# Varying a nanobody against sulfurtransferase TusA

The nanobody covers a mostly helical face of sulfurtransferase TusA, where a cysteine-bearing loop and a hydrophobic patch lie beside small residues and an aspartate. All structures and outcomes here come from computation, and none is a laboratory measurement.

Target sequence: MSMQVAKTLDLKGLSCPLPIVKTAQAIKELASGQLIEALATDPGSVADFNAWCRSTGNELVEQTEQDGVFRFVIRKK

Starting nanobody: DVQLQESGGGLVQAGGSLRLSCAASGSTFREFPRGWWRQAPGKEREFVARIGPGGGTYLADSVKGRFTISIDSAENTLALQMNRLKPEDTAVYYCFAFDGNLYWGQGTQVTVSS

Here is the predicted structure of the unmutated complex.
Amino acid sequence: MSMQVAKTLDLKGLSCPLPIVKTAQAIKELASGQLIEALATDPGSVADFNAWCRSTGNELVEQTEQDGVFRFVIRKK
Amino acid sequence: DVQLQESGGGLVQAGGSLRLSCAASGSTFREFPRGWWRQAPGKEREFVARIGPGGGTYLADSVKGRFTISIDSAENTLALQMNRLKPEDTAVYYCFAFDGNLYWGQGTQVTVSS
Repeated sequence: MSMQVAKTLDLKGLSCPLPIVKTAQAIKELASGQLIEALATDPGSVADFNAWCRSTGNELVEQTEQDGVFRFVIRKK
Repeated sequence: DVQLQESGGGLVQAGGSLRLSCAASGSTFREFPRGWWRQAPGKEREFVARIGPGGGTYLADSVKGRFTISIDSAENTLALQMNRLKPEDTAVYYCFAFDGNLYWGQGTQVTVSS
């Protein structure tokens, strides 16, 4: 609500490593500073997105959980 | 490039145990996910287990309490200990690793007879 995302990925139902793989592929389409939103249901995604952002320098600006859906908002560095 | 090689598959009776190994070359263990998927005859590939940064493990509900995933980082080897095997665990088991690119092994057959 407080942020404008350039792209939203529906990754619900996908198991590790697919949510992070598809997000890494899609973020290549974005310009530096743009936001991508990923929606996933695999609880392993929490660790995956945190580690991926730390390693790549992309910023995890929001992480929420509701009704079994994990929402990640990532800023491309 | 990362090359992944699985070993340890075979035929085992129900209730038995197997330990799968996945040796990686061309990579160092990193903070990215690595683990195992499997594919039974006539079914889609399904998630089995993964281990993440800091050693946190995640296992599919169908294998929780029976399978254990571990890493020997000195050997750059991922292991899957499979206990109390059931015929439904019969599948080709694939090792994977993601370091910005996704890598899969060639698979190792596990067959559990009743």

Residues are numbered sequentially along each chain, without an antibody numbering scheme. The target's loop holds S15, C16 and P17, followed by helical L18, I20 and V21. The other helical stretch presents P43, G44, A47, D48, A51, W52 and S55. Each trial is compared with the reference, the best design so far, initially the starting nanobody.

## Trial 1

Swapping F98L and L102D together in CDR3 is predicted to destabilize the complex. In the reference, F98 lies against target I20, V21 and W52, and L102 against P17 and V21. The variant has no reliable pose. A smaller side chain and a new charge could each suit this hydrophobic patch poorly.

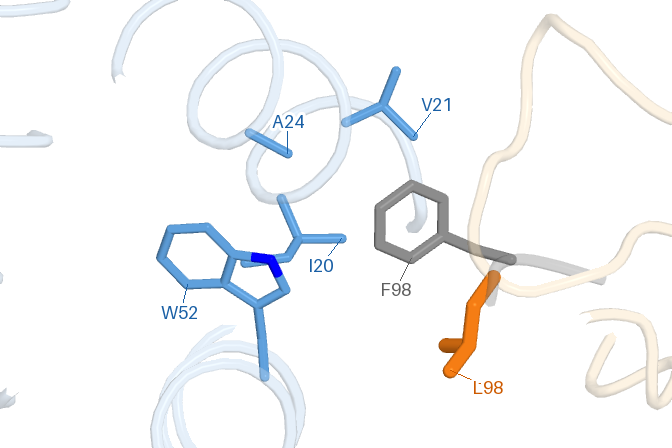
F98L, overlaid on the earlier pose, near target I20, V21 and W52, with the old side chain gray, the new one orange and target residues blue. The close-ups each come from a single predicted structure, whose polar contacts are dashed; a bond that most other predictions lack is treated as absent in the text.

## Trial 2

F96H, also in CDR3, is predicted to make the complex less stable. The phenylalanine rests on target C16 and P17, while the histidine variant cannot be placed confidently. Histidine keeps a ring, but its polarity probably fits these nonpolar neighbors less well.

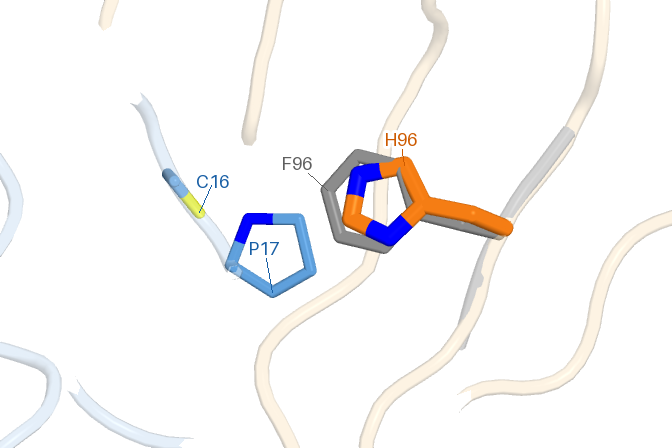
F96H, overlaid on the earlier pose, beside target C16 and P17.

## Trial 3

F32W in CDR1, paired with L102M, leaves predicted stability about the same. Tryptophan still meets target S55, and methionine still covers P17 and V21, so these hydrophobic replacements seem interchangeable with the originals. Binder R50 gains a hydrogen bond to the target's G44 backbone, but the reference stays.

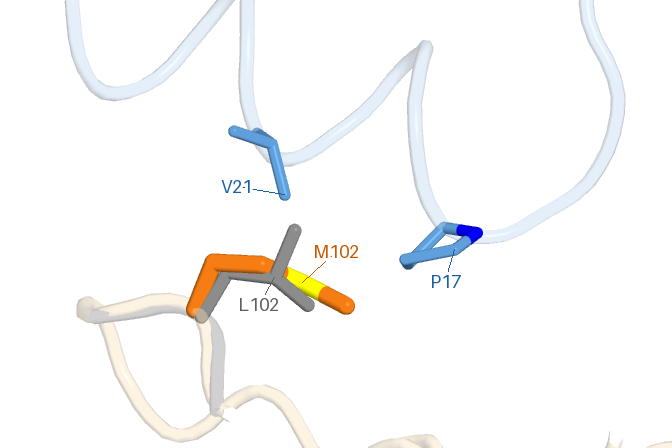
L102M beside target P17 and V21.

## Trial 4

With F96N, the prediction is a destabilized complex. No dependable pose emerges. A short, polar amide is probably a poor substitute for the broad ring that covers target C16 and P17.

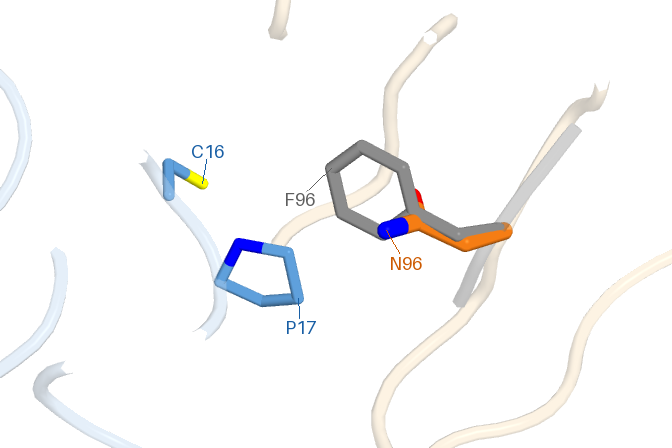
F96N, overlaid on the earlier pose, near target C16 and P17.

## Trial 5

F96A is predicted to destabilize the complex, and the binder's placement is again uncertain. Alanine is nonpolar but has little reach toward target C16 and P17, suggesting that shape and size matter here as well as polarity.

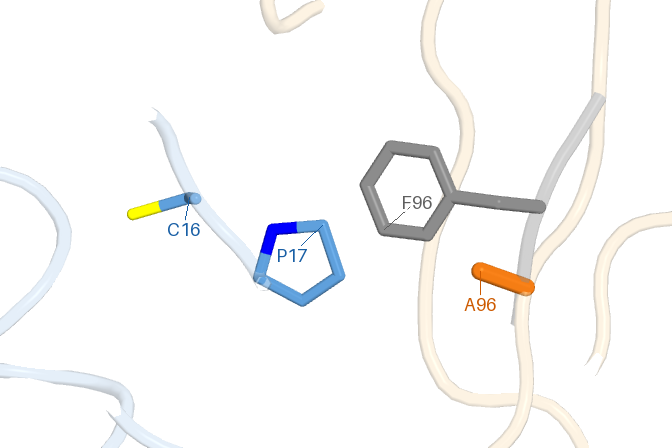
F96A near target C16 and P17.

## Trial 6

Together, E31I, F96W and F98Y lower the predicted stability. They remove the charge that pairs with target R54, enlarge the ring over P17 and add a hydroxyl near I20 and V21. Without a trustworthy pose or separate variants, the loss cannot be assigned to one swap.

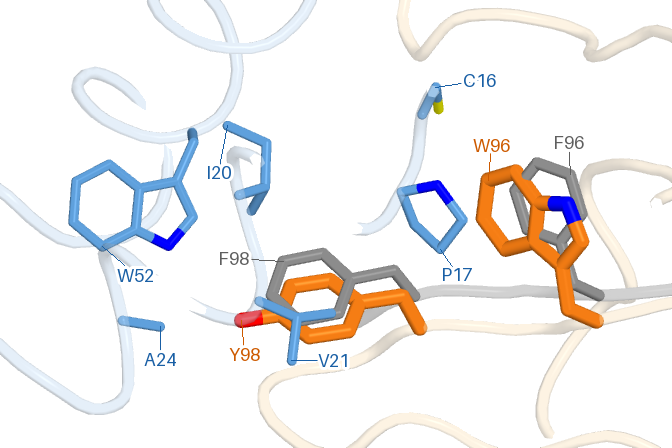
F98Y and F96W near target C16, P17, I20, V21 and W52.

## Trial 7

F32L, with G56N in CDR2, is predicted to stabilize the complex. Where phenylalanine met target S55, leucine reaches A51 and W52, plausibly better partners for a nonpolar side chain. Position 56 has no lasting contact before or after, and binder R50 gains a hydrogen bond to the target's G44 backbone. Credit belongs to the pair, and both swaps enter the reference.

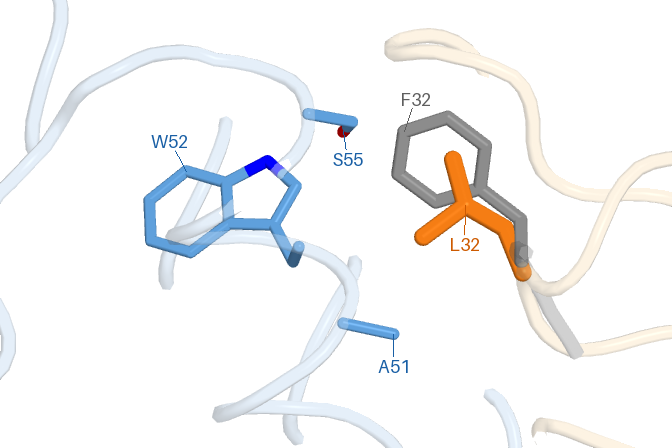
F32L beside target A51, W52 and S55.

## Trial 8

P33V in CDR1 brings a large predicted destabilization. The proline sits against target D48, whereas the valine variant finds no convincing pose. Proline restricts the backbone, so replacing it alone may disturb this loop's shape.

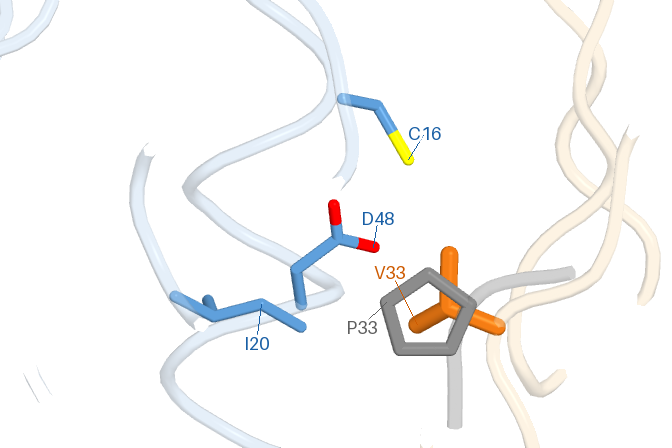
P33V near target C16, I20 and D48.

## Trial 9

The combination of R30G in CDR1 and F96L is predicted to destabilize the complex. R30 only grazes target S55, and glycine makes no stable contact. L96 keeps target P17 but loses C16. Although binder P33 picks up P17, framework W37 loses its packing on C16 and P17 and its hydrogen bond to the C16 backbone. The F96 ring may help seat W37.

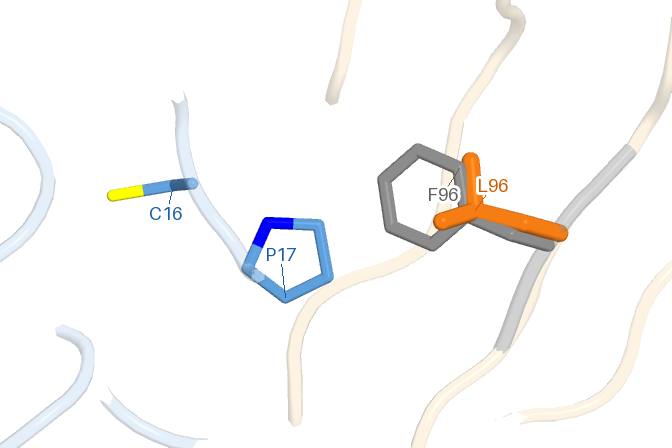
F96L beside target C16 and P17.

## Trial 10

Reverting with L32F while adding L102P sharply destabilizes the predicted complex. The replaced leucines touch target A51 and W52, and P17 and V21, respectively, and the variant's pose is unresolved. Earlier designs accommodate F32, which casts suspicion on proline distorting CDR3, though that swap is not isolated.

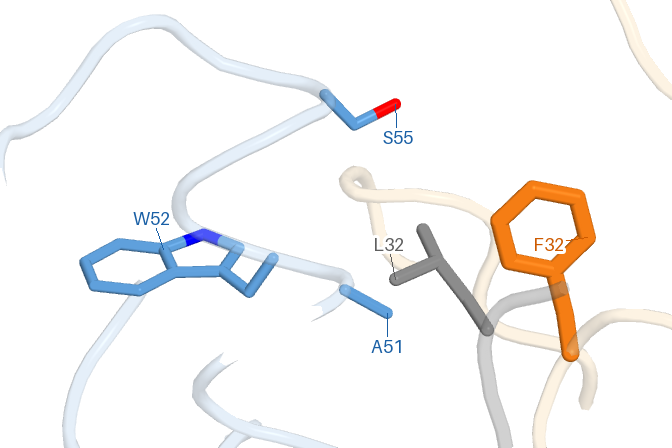
L32F near target A51, W52 and S55.

## Trial 11

R30W is predicted to destabilize the complex. Tryptophan gains no steady contact in place of arginine's faint touch on target S55, and binder L32 loses target A51 and W52. The bulky ring may unsettle CDR1 and so displace a neighbor.

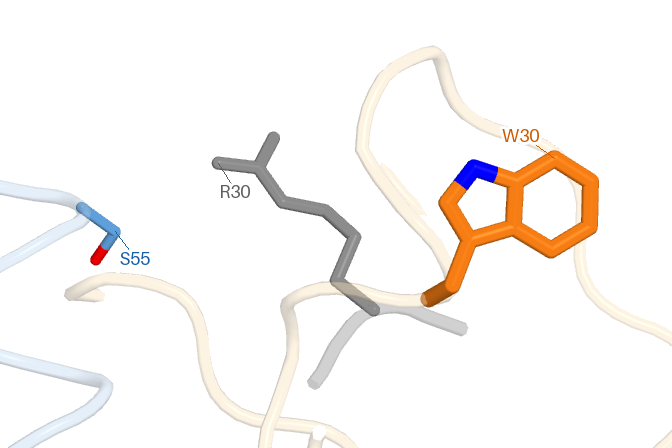
R30W near target S55.

## Trial 12

Predicted stability falls with L32N and the CDR3 swap N101W. Asparagine at 32 gives up the leucine's packing on target A51 and W52, while either residue at 101 merely brushes target K28. The lost nonpolar contact is the likelier cause, although the swaps come together.

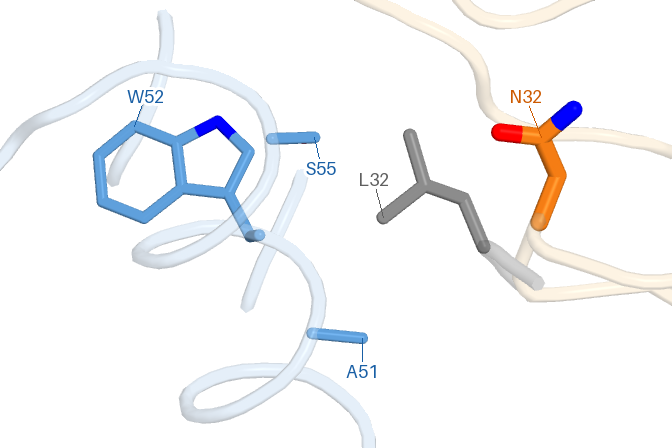
L32N near target A51, W52 and S55.

## Trial 13

L32P yields a complex predicted to be less stable, with no well-defined pose. Proline probably cannot match leucine's reach to target A51 and W52, and it also constrains the loop's backbone.

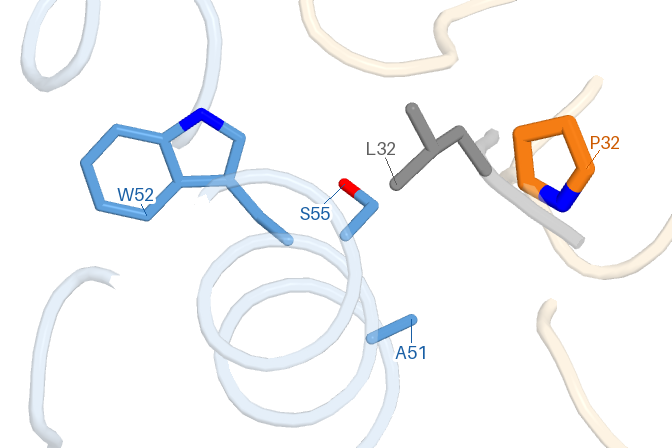
L32P near target A51, W52 and S55.

## Trial 14

G52L in CDR2 is predicted to stabilize the complex greatly. Glycine has no persistent contact, but leucine settles onto target A47 and A51, apparently filling space above their small side chains. Binder Y58 gains packing and a hydrogen bond with target D42, and P33 trades target D48 for I20. Binder L32 loses A51, and R50 stops packing on G44. The swap joins the reference.

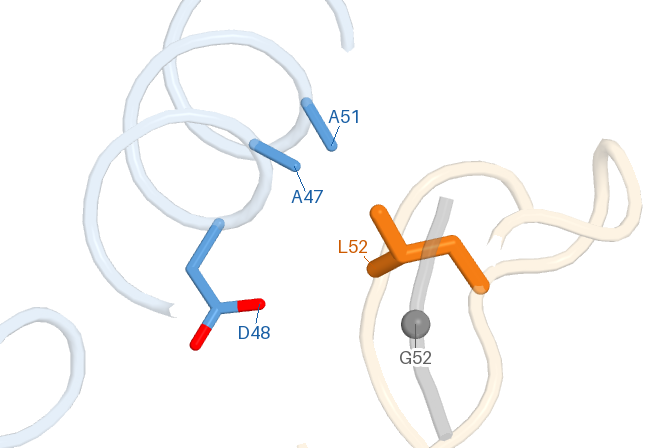
G52L beside target A47, D48 and A51.

## Trial 15

P33I strongly destabilizes the complex in the prediction. Proline now lies against target C16 and I20, whereas isoleucine meets D48 instead. Binder E31 loses its salt bridge to target R54, and L32 loses target W52, which F98 picks up. As with valine, a lone replacement of this proline seems to upset CDR1.

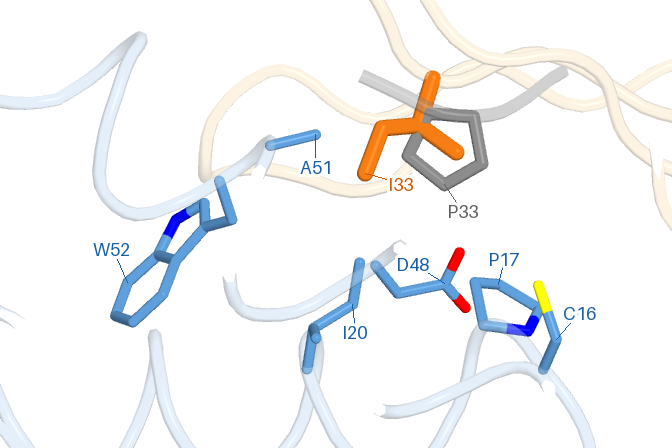
P33I among target C16, P17, I20, D48, A51 and W52.

## Trial 16

R30G alone leaves the predicted stability essentially unchanged, and the reference stays. The arginine's marginal contact with target S55 appears dispensable. This points to F96L as the cause of the loss in trial 9, although the reference has since changed.

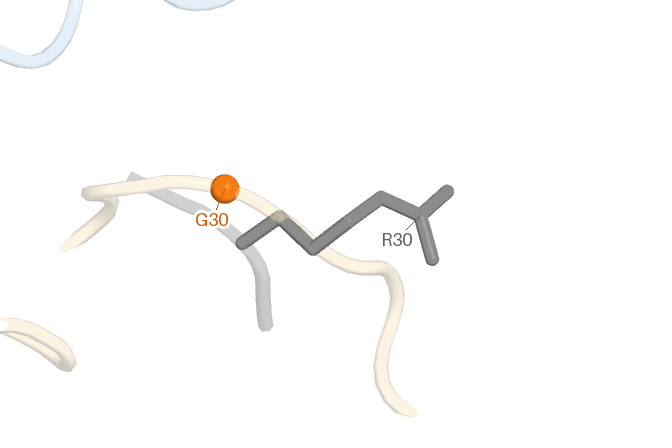
R30G, with no target residue close enough to be drawn.

## Trial 17

The CDR1 swaps E31I, P33I and R34W are together predicted to stabilize the complex. I31 gives up the salt bridge to target R54 and the contact with S55, and position 34 has no steady target contact either way. I33 spans target P17, I20 and D48, where proline touched C16 and I20. Target A51 passes from binder L52 to L32.

Since P33I alone fares so poorly, its new neighbors may reshape the loop to accommodate it, but the contacts do not show how. All three swaps are carried forward.

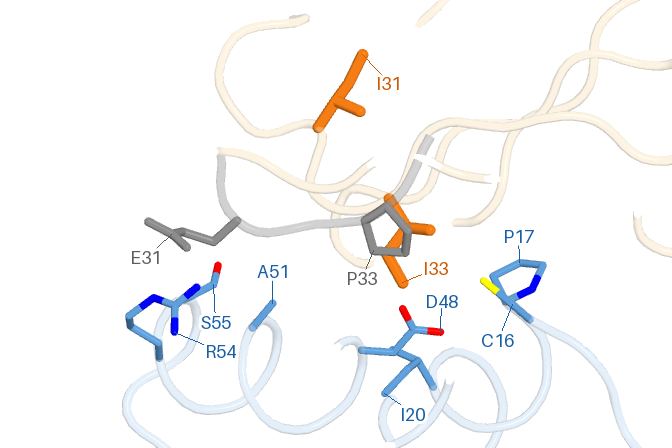
P33I and E31I near target P17, I20, D48, R54 and S55.

## Trial 18

N101S has no appreciable effect on predicted stability and is not adopted. Neither small polar side chain holds a contact with the target, consistent with a position outside the interface.

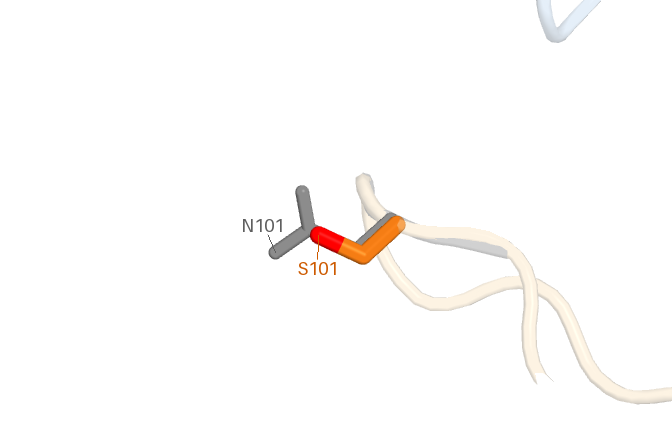
N101S, with no target residue near enough to appear.

## Trial 19

With Y58H in CDR2, the complex is predicted to be about as stable as before. Histidine keeps the hydrogen bond to target D42 and the packing on G44 but no longer packs on D42 or P43, while binder F96 gains target C16. Either polar ring seems adequate, and the reference keeps tyrosine.

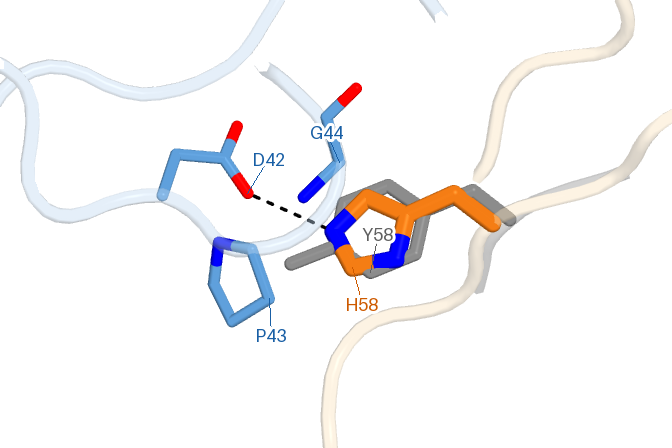
Y58H beside target D42, P43 and G44.

## What the target asks of a binder

The best design comes from trial 17 and carries E31I, F32L, P33I, R34W, G52L and G56N. Its modelled interface is confident, and its complex is predicted to be far more stable than the starting one.

Final nanobody: DVQLQESGGGLVQAGGSLRLSCAASGSTFRILIWGWWRQAPGKEREFVARILPGGNTYLADSVKGRFTISIDSAENTLALQMNRLKPEDTAVYYCFAFDGNLYWGQGTQVTVSS

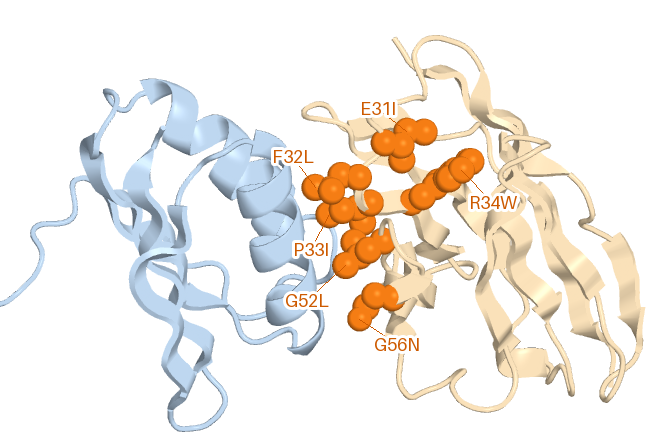
The final complex, with the target pale blue, the binder pale orange and side chains that differ from the start as orange spheres.

The predictions favor nonpolar cover over the target's cysteine loop and the adjoining helix. Binder W37 and F47 cover S15 and C16, with W37 also bonding to the C16 backbone, though neither is varied here. Phenylalanine is preferred at binder 96, over target P17, as every variant replacing it fares worse. F98 and L102 cover target I20 and V21, and methionine appears acceptable at 102.

On the other helix, the predictions favor leucine at binder 52 against target A47, the largest gain from a single swap. Leucine also suits binder 32, against target A51 and W52. Polar contacts complete this side: binder R50, never varied, pairs with target D48 and bonds to the G44 backbone, while tyrosine or histidine at binder 58 bonds to target D42. The salt bridge to target R54 appears expendable in the final loop.

The predictions argue against tryptophan at binder 30, proline at 32 and replacing P33 on its own, since I33 is favored only alongside I31 and W34. Asparagine at 32 and aspartate or proline at 102 also look unfavorable, though each is tested only with another swap.